# Side-chain substitutions in an antibody Fv against a bacterial cupin

The target is a bacterial cupin type-2 domain-containing protein: MSSFRARWDDLPEREVLTNNFRTAMTGKETGVNRIRWIHPTVVPTHSHPDCEQTVIVTKGRIIFTVEDDEFTLEPGEIAILPRNVPHGGRSIEGEAEFIEIFAPTRIENLLGFVGSSSMPDPDEGTGA

The starting Fv is: VH: EVKLVESGGGLGQPGGSLRLSCATSGFTISKYAMNWARQPPGKALEWLGFILDKFHGETTEYSASVKGRFTISRDNSQGILYLQMNTLRAEDSATYYCARGNPKGFDYWGQGTSVTVSS VL: DVLMTQTPLSLPVSLGDQASISCRFSQSSVYGDPSYFLEWYLQKSGQSPKLLIYKASDRASGVPDRFSGSGSGTDFTLKISRVEAEDLGVYYCFQGLKLPLTFGGGTKLEIK

Predicted complex (target, then binder):
């Protein structure tokens, strides 16, 4: 599989917080995540001093908090968060999925993928 | 089958340079994050930096202790990871390890190569 | 930086004893739960480190079931239910949660 394209389902998915699953593909200038939430999921308020974040909901609904405002994002809706804007979110029900884009790339999103990001794992098919 | 072998260690001078190599086999190096760590004699392990896989931009990051002085690179076709060590200091004296990164942790390590920087 | 505090620094045991080693993160992160990024390594004398536990509690391939990891929040424990001679060495915890990545200071498991 070339380094210019991948299928989300062929890339490693990792649970990074309870019920919060991340898959990542990163270029030189931007990083892209597919995020999958299973209810209940909570992401506490935080900000990114080093990057701008875009959120695009593709499945289900989430509650998104920006500064003092709270609103629901549904499939097809988008939010753009400049640097230092406080934000967080939580699940509503069932499963939700959204795309995150960071410019420039956020290295912390890649922690937990400090190994193979390709499918299949070439060396460690053995469970134990 | 997976194997990592460091080389290039030895005696260095303060302010000088050394280049360490980590020869790999049994896997495709560009599909993995590769790490460097070191261990001064009798002391704890210290993470130095990584170079990420091709799907994560081959991004490099470094610990504060070496940032600006050390550079991680790799030759994907030959399967060799490098650590370029510039502006050497006495505190850089340590055994240096390369390690393969995996979502399950650092699953393979080299045997280490020793660097001594004269005081 | 996330400081990884291990206790004890030295743990003298007799073969067959149970051993317990603690590791504490100095802080957590909204980017990930510490338990998903905690690893344990064993370094035997004269050898390179070897991965024992990842995700706080999952054993790496080939690691015997006498090793178990547990914990939550910022406090984690590695337990060896029945120490064998091959288990002697220095144990390190490690966090992959936040840059810079950091090891604990080590715990030496040694014979009384």
């Amino acid at each position: 599989m070339s380094s210019f394209r991948a299928r989300w389902d062929d890339l490693p998915e990792r649970e990074v917080l309870t019920n919060n699953f991340r898959t990542a593909m990163t270029g030189k200038e931007t990083g892209v995540n597919r995020i999958r939430w299973i209810h209940p999921t909570v992401v506490p308020t935080h900000s990114h001093p080093d990057c701008e974040q875009t959120v695009i909901v593709t499945k289900g609904r989430i509650i998104f908090t920006v500064e003092d405002d709270e609103f629901t994002l549904e499939p097809g809706e988008i939010a753009i968060l400049p640097r230092n804007v406080p934000h967080g979110g939580r699940s509503i029900e069932g499963e939700a999925e959204f795309i995150e884009i960071f410019a420039p790339t956020r290295i912390e999103n890649l922690l937990g993928f400090v190994g193979s990001s390709s499918m299949p794992d070439p060396d460690e098919g053995t469970g134990a | 089958e997976v194997k990592l072998v460091e080389s290039g260690g030895g005696l260095g001078q303060p302010g000088g340079s050394l280049r360490l190599s980590c020869a790999t086999s049994g896997f495709t190096i560009s599909k993995y994050a590769m790490n460097w760590a070191r261990q001064p004699p009798g002391k704890a392990l210290e993470w130095l930096g990584f170079i990420l896989d091709k799907f994560h931009g081959e991004t490099t990051e470094y610990s504060a202790s070496v940032k600006g002085r050390f550079t991680i690179s790799r030759d994907n076709s030959q399967g060799i990871l490098y650590l370029q060590m510039n502006t050497l200091r006495a505190e850089d004296s340590a055994t240096y390890y390369c390690a393969r990164g995996n979502p399950k942790g650092f699953d393979y390590w080299g045997q280490g190569t020793s660097v001594t920087v004269s005081s | 930086d996330v400081l990884m505090t291990q206790t004890p620094l030295s743990l003298p045991v007799s073969l067959g004893d149970q051993a317990s080693i603690s590791c504490r993160f100095s802080q957590s992160s909204v980017y990930g739960d510490p338990s998903y990024f905690l690893e344990w390594y064993l370094q035997k004398s004269g050898q390179s480190p070897k991965l024992l536990i990842y995700k706080a509690s999952d054993r790496a391939s080939g690691v015997p079931d006498r090793f178990s990891g547990s914990g939550s929040g910022t406090d984690f424990t590695l337990k060896i239910s029945r120490v064998e001679a091959e288990d002697l060495g220095v144990y390190y915890c490690f966090q992959g949660l936040k840059l810079p990545l950091t090891f604990g200071g080590g715990t030496k498991l040694e014979i009384k």

The site centres on the target's I107–L110 helix and the following loop, which includes L111, V114 and G115. VH also reaches the A24–T26 strand, while CDR-L1 meets the R14–L17 strand, H46 and R106. Numbering is sequential along each chain; binder residues are marked VH or VL, and unmarked residues are the target's. All structures and binding effects are computed and await experimental testing.

## 1. VH F27->Y + VL V30->F

VH F27 in CDR-H1 grazes D123, and VL V30 in CDR-L1 rests against P44 and H46. Adding a hydroxyl to the first and enlarging the second is predicted to be harmful, so the starting Fv remains the working design. No reliable pose emerges. A phenyl ring may crowd H46, but either substitution could be responsible.

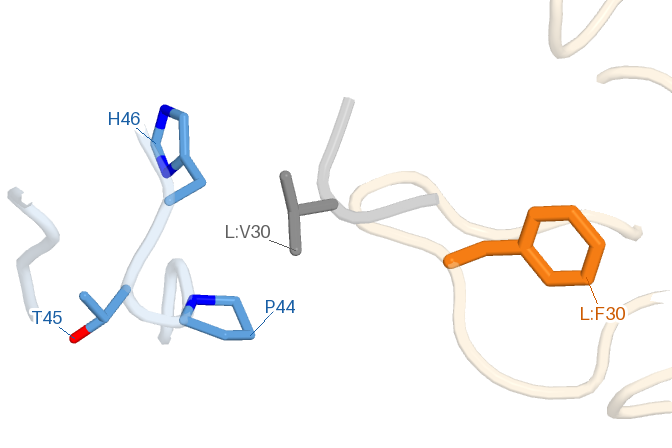
VL V30->F, overlaid on the starting pose near P44, T45 and H46, with the old side chain gray, the new one orange and target residues blue. The close-ups each come from a single predicted structure, whose polar contacts are dashed; some don't hold up in repeat predictions, and the text doesn't count them.

## 2. VL K98->R

This substitution preserves the charge of a CDR-L3 lysine that only brushes L111. It is predicted to be harmless but no better, and is not kept. Arginine makes the same marginal contact, suggesting that the choice of basic group matters little here.

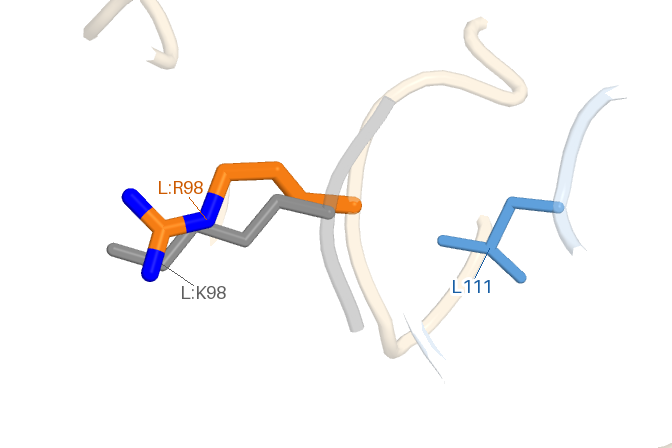
VL K98->R beside L111.

## 3. VL G32->Y

Tyrosine replaces a CDR-L1 glycine lying just within reach of V16 and L17. The variant underperforms in silico and is dropped. Its placement on the target is uncertain; the ring may not fit, or the loop may depend on glycine's backbone freedom.

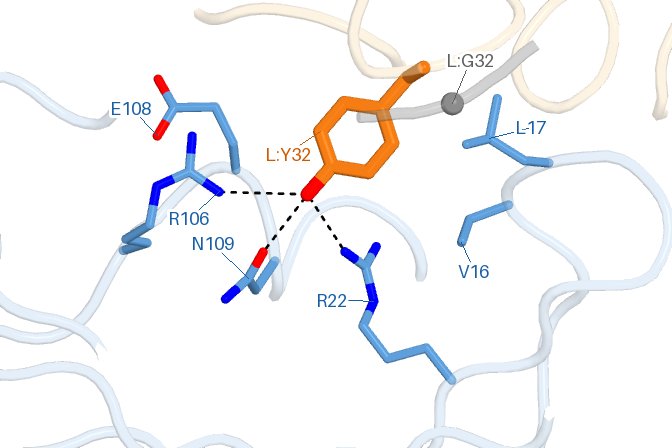
VL G32->Y with V16, L17, R22 and R106.

## 4. VL Y36->W

VL Y36 in CDR-L1 lies against E15 and L17, hydrogen-bonding to E15 and, through its backbone, to R14. With tryptophan, predicted affinity decreases, and tyrosine stays. The variant has no dependable pose. The larger indole lacks tyrosine's hydroxyl and probably cannot reproduce its fit along this strand.

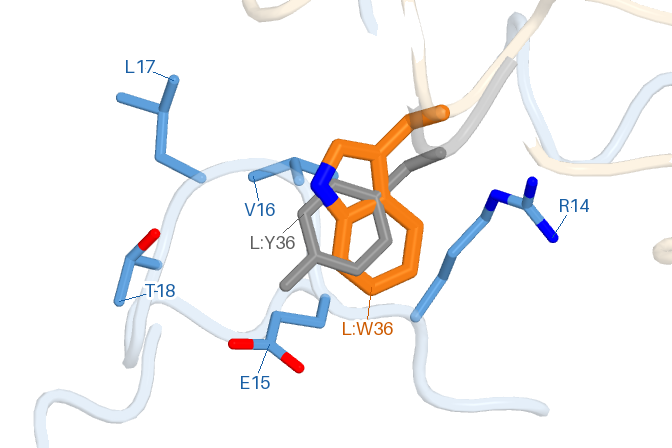
VL Y36->W along the R14–L17 strand.

## 5. VL G32->A

Alanine adds just a methyl group to the glycine bordering V16 and L17. The modelled interface deteriorates, and the substitution is rejected. Again the pose is unresolved. Since small and large side chains both lose ground, the position probably has very little room or needs a backbone conformation that favors glycine.

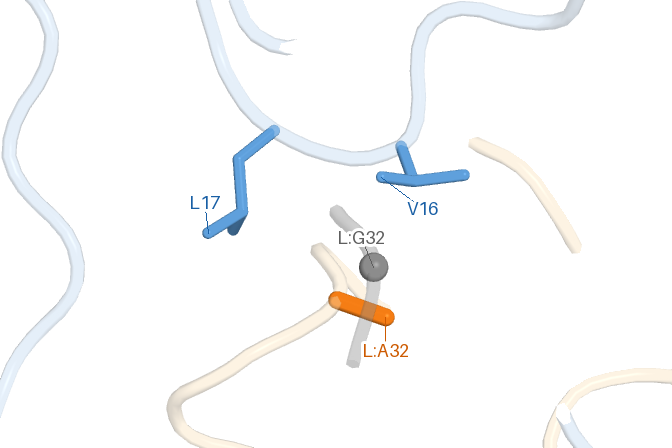
VL G32->A next to V16 and L17.

## 6. VL G96->N

A polar amide replaces a CDR-L3 glycine in faint contact with L111 and G112. The variant outperforms the starting Fv in silico and becomes the working design.

Asparagine touches the same residues just as lightly. Elsewhere, VH K54 loses contact with S3, and an unfavorable proximity between VH D107 and E124 disappears. That repulsion also vanishes in variant 2 without benefit, so the contacts do not explain the gain.

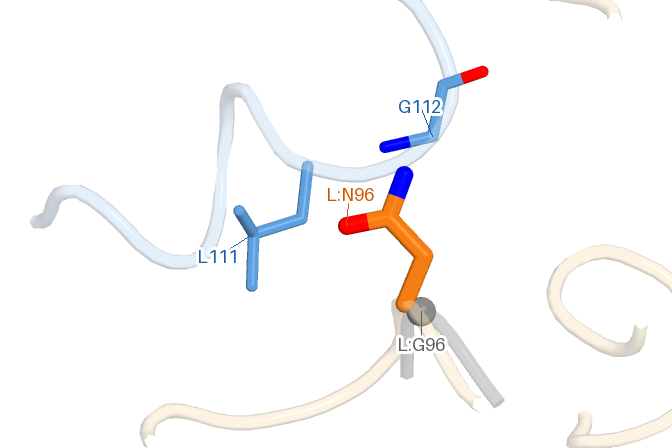
VL G96->N near L111 and G112.

## 7. VL F37->D

Aspartate replaces the CDR-L1 phenylalanine that sits against V16, L111 and G112. Predicted affinity decreases sharply, and the working design is unchanged. No credible pose is found. The likely cost is twofold: the ring's hydrophobic contact is lost, and a carboxylate faces nonpolar groups that cannot compensate for its desolvation.

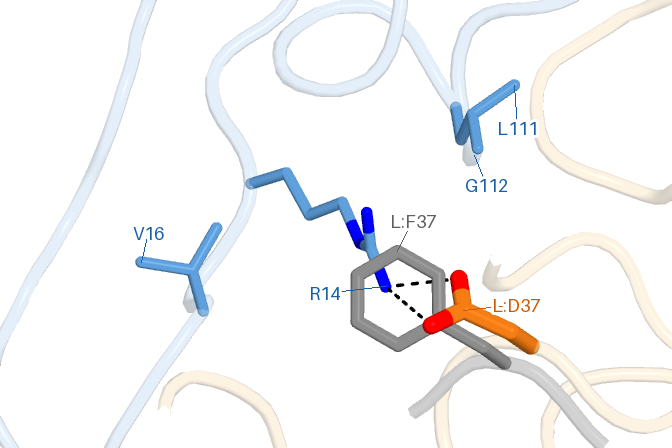
VL F37->D with R14, V16, L111 and G112.

## 8. VH F55->L + VL L99->K

VH F55 in CDR-H2 contacts S3, A6 and M119 and forms a backbone hydrogen bond with T26. VL L99 in CDR-L3 lies against I107, E108 and L111. The pair is predicted to be very harmful and is discarded. The pose is uncertain. Lysine plausibly suits I107 and L111 poorly despite the nearby E108, but losing the aromatic ring may also contribute.

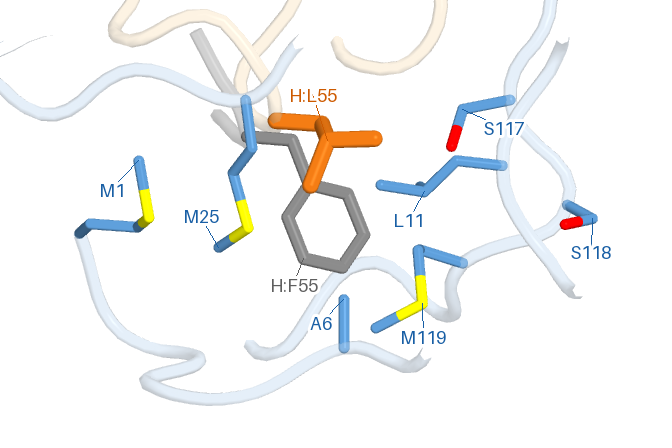
VH F55->L with A6, L11, M25 and M119.

## 9. VH F55->S + VL L101->Y

Serine replaces the same phenylalanine beside S3, A6 and M119, while tyrosine replaces a CDR-L3 leucine touching L111. This variant underperforms in silico by a wide margin and is set aside. It cannot be placed reliably. Serine offers little nonpolar surface, and tyrosine may crowd L111. Neither variant at VH F55 isolates that position's contribution.

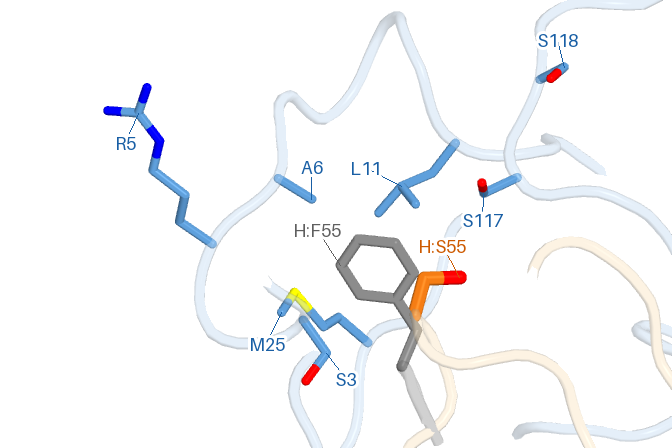
VH F55->S with S3, A6, L11 and M25.

## 10. VL V30->P

Proline replaces the CDR-L1 valine that now contacts H46. Predicted affinity is essentially unchanged, and valine is retained. Proline preserves the H46 contact, while VL Y31 gains a hydrogen bond to the S47 backbone and VL D33 meets L17. These additions bring no net benefit, and either compact nonpolar residue appears adequate.

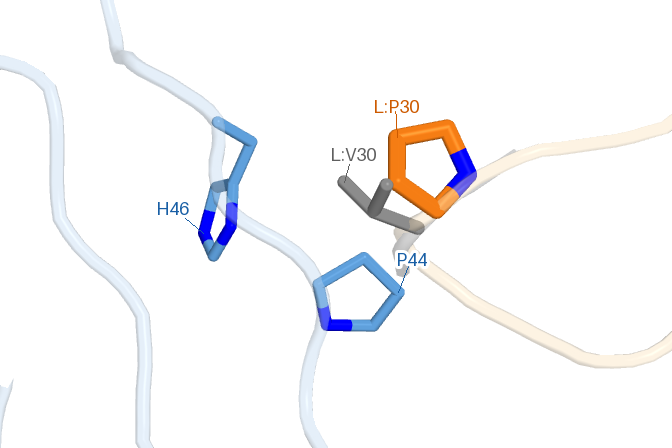
VL V30->P beside P44 and H46.

## 11. VL Y31->I + VL L97->Y

VL Y31 in CDR-L1 contacts H46, H48 and R106, hydrogen-bonding to H48 and, through its backbone, to R22. VL L97 in CDR-L3 skims E108 and L111. With both replaced, the modelled interface deteriorates severely, and neither substitution is kept. No convincing pose remains. Isoleucine has no polar group to offer these polar neighbours, and the new tyrosine may crowd the helix, but the effects cannot be separated.

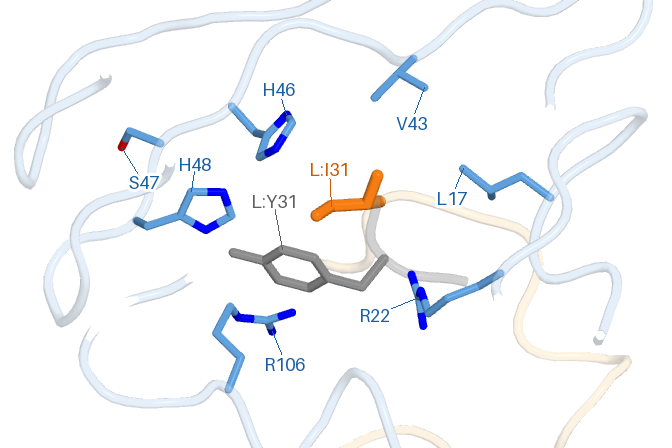
VL Y31->I, overlaid on the working design's pose with R22, H46, H48 and R106.

## 12. VH L52->W + VH T59->E

In CDR-H2, VH L52 touches V114 and VH T59 touches I107. Enlarging the former and charging the latter is predicted to be strongly harmful, so both original residues stay. The binding arrangement is unresolved. Excess bulk near V114, a carboxylate against nonpolar I107, or both could account for the loss.

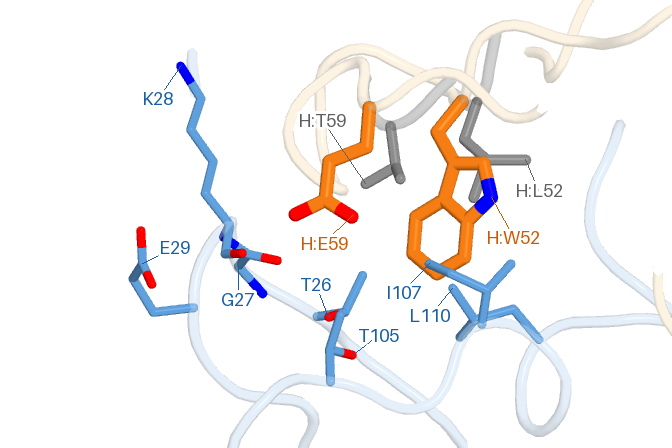
VH L52->W + VH T59->E, overlaid on the working design's pose with T26, K28, I107 and L110.

## 13. VH H56->N

VH H56 in CDR-H2 contacts L110 and hydrogen-bonds to the A24 backbone. With asparagine, predicted affinity increases, and the substitution joins VL G96->N in the working design.

The new residue keeps the L110 contact, settles against T26 and hydrogen-bonds to the T26 backbone instead. The smaller amide probably fits better between strand and helix while still satisfying a main-chain polar group.

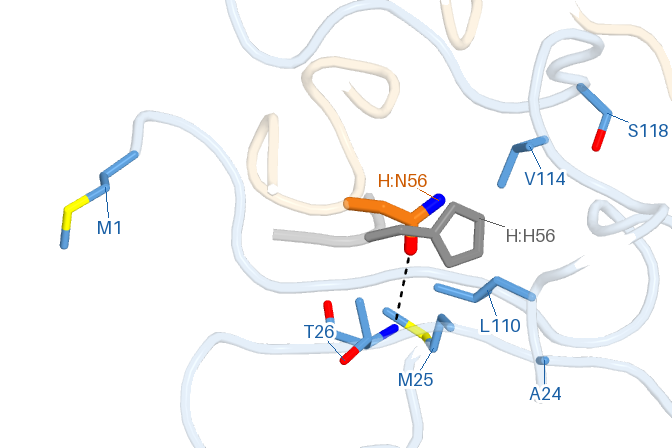
VH H56->N with A24, M25, T26 and L110.

## 14. VH G57->A + VH P103->E

VH G57 in CDR-H2 has no persistent target contact at this stage, whereas VH P103 in CDR-H3 lies against G112, F113 and S116. The modelled interface improves, and both substitutions are carried forward.

Alanine now touches G27 and K28, and glutamate trades proline's contacts for a hydrogen bond to S116. The methyl may fill a small gap, and the carboxylate may suit the serine hydroxyl, but neither can be credited alone.

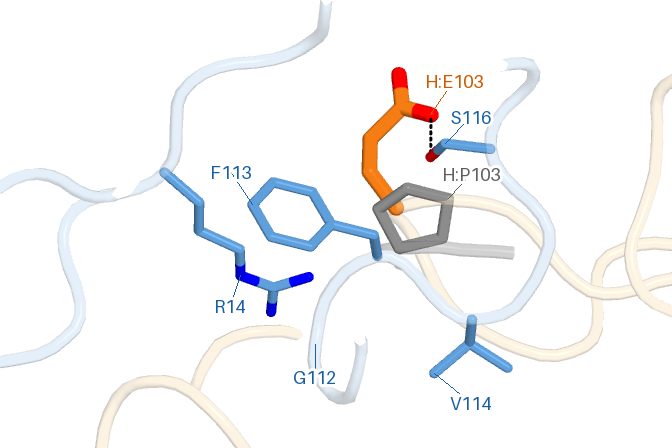
VH P103->E with G112, F113, V114 and S116.

## 15. VH G26->T + VL Y31->N

VH G26 in CDR-H1 makes no steady contact. VL Y31 touches H48 and R106, with a hydrogen bond to H48 and a backbone bond to R22. The pair is predicted to be helpful and enters the working design.

Threonine likewise stays clear of the target. Asparagine gives up H48 and R106, keeps the backbone bond and adds a side-chain hydrogen bond to R22. Elsewhere, VH D53 meets V114, VH K54 and VH F55 meet S3, and VH E103 loses its bond to S116. An amide accepting a bond from arginine is a plausible source of the gain, though it is not isolated. Together with variant 11, this suggests that polarity matters more than a ring here.

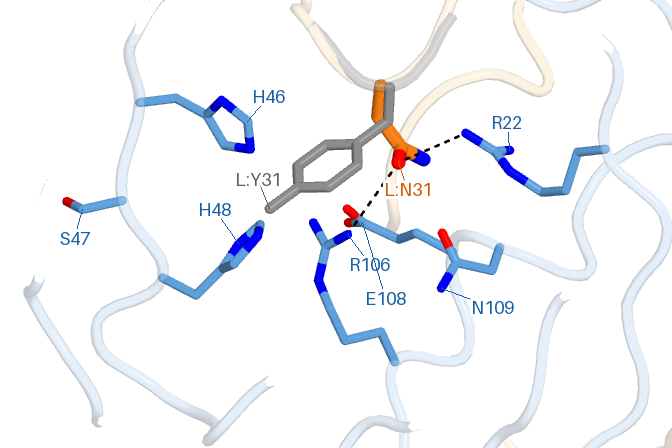
VL Y31->N with R22, H46, H48 and R106.

## 16. VH D53->W + VL F37->K

Tryptophan replaces the CDR-H2 aspartate touching V114, and lysine replaces the CDR-L1 phenylalanine touching V16. Predicted affinity decreases steeply, and the variant is rejected.

Tryptophan contacts L11 and P12 instead, and lysine contacts G112. VH F55 gains contacts with A6, L11 and T26, but VL V30 leaves H46 and VL N31 loses its bonds to R22. CDR-L1 thus appears to disengage partly. This agrees with variant 7 in disfavoring charge at VL 37, although the tryptophan may share responsibility.

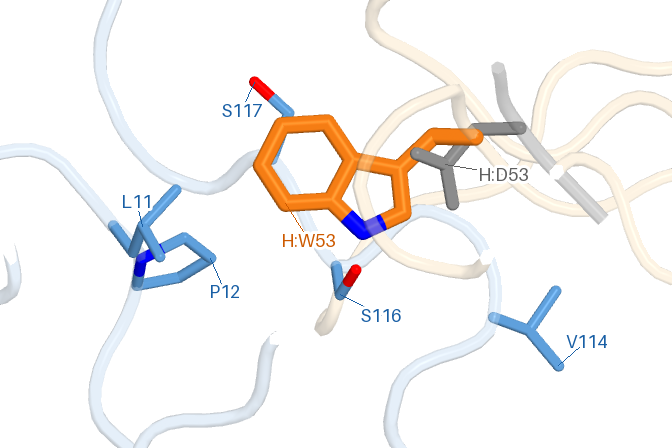
VH D53->W with L11, P12, V114 and S116.

## Final design and target preferences

The best design comes from variant 15 and carries VH G26->T + VH H56->N + VH G57->A + VH P103->E + VL Y31->N + VL G96->N. It far outperforms the starting Fv in silico and has a confidently modelled interface.

Its sequence is: VH: EVKLVESGGGLGQPGGSLRLSCATSTFTISKYAMNWARQPPGKALEWLGFILDKFNAETTEYSASVKGRFTISRDNSQGILYLQMNTLRAEDSATYYCARGNEKGFDYWGQGTSVTVSS VL: DVLMTQTPLSLPVSLGDQASISCRFSQSSVNGDPSYFLEWYLQKSGQSPKLLIYKASDRASGVPDRFSGSGSGTDFTLKISRVEAEDLGVYYCFQNLKLPLTFGGGTKLEIK

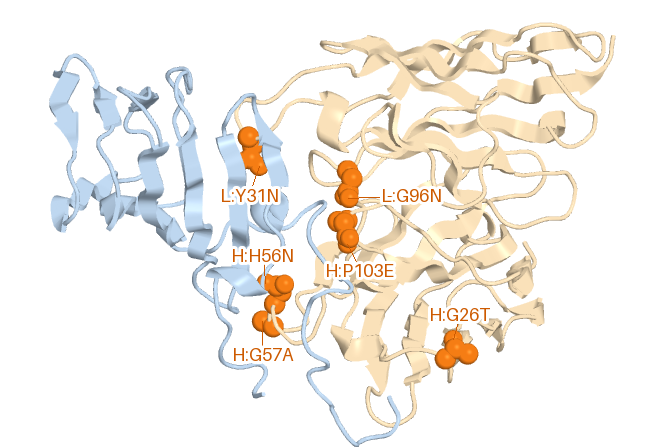
The final complex, with the target pale blue, the binder pale orange and side chains that differ from the start as orange spheres.

The predictions favor nonpolar coverage of I107, L110, L111 and V114, supplied by VH A33, VH F50, VH L52, VL L99 and VL L101, with VH T59 beside I107. Along the E15–L17 strand, they favor phenylalanine at VL 37, tyrosine at VL 36 and glycine at VL 32. Valine or proline serves at VL 30 against H46.

Around this core, the modelled interface favors compact polar partners: VH N56 for the T26 backbone and, less certainly, VL N31 for R22. VL N96 helps for reasons that remain unclear. At the target's C-terminal loop, VH K31 hydrogen-bonds to the backbone, VH K54 forms a salt bridge with D123, and VH F55 covers M119 and P122, though none is tested alone.

The predictions argue most clearly against charge at VL 37, added side chains at VL 32 and tryptophan at VL 36. Paired substitutions further suggest avoiding extra bulk or charge against I107, L111 and V114.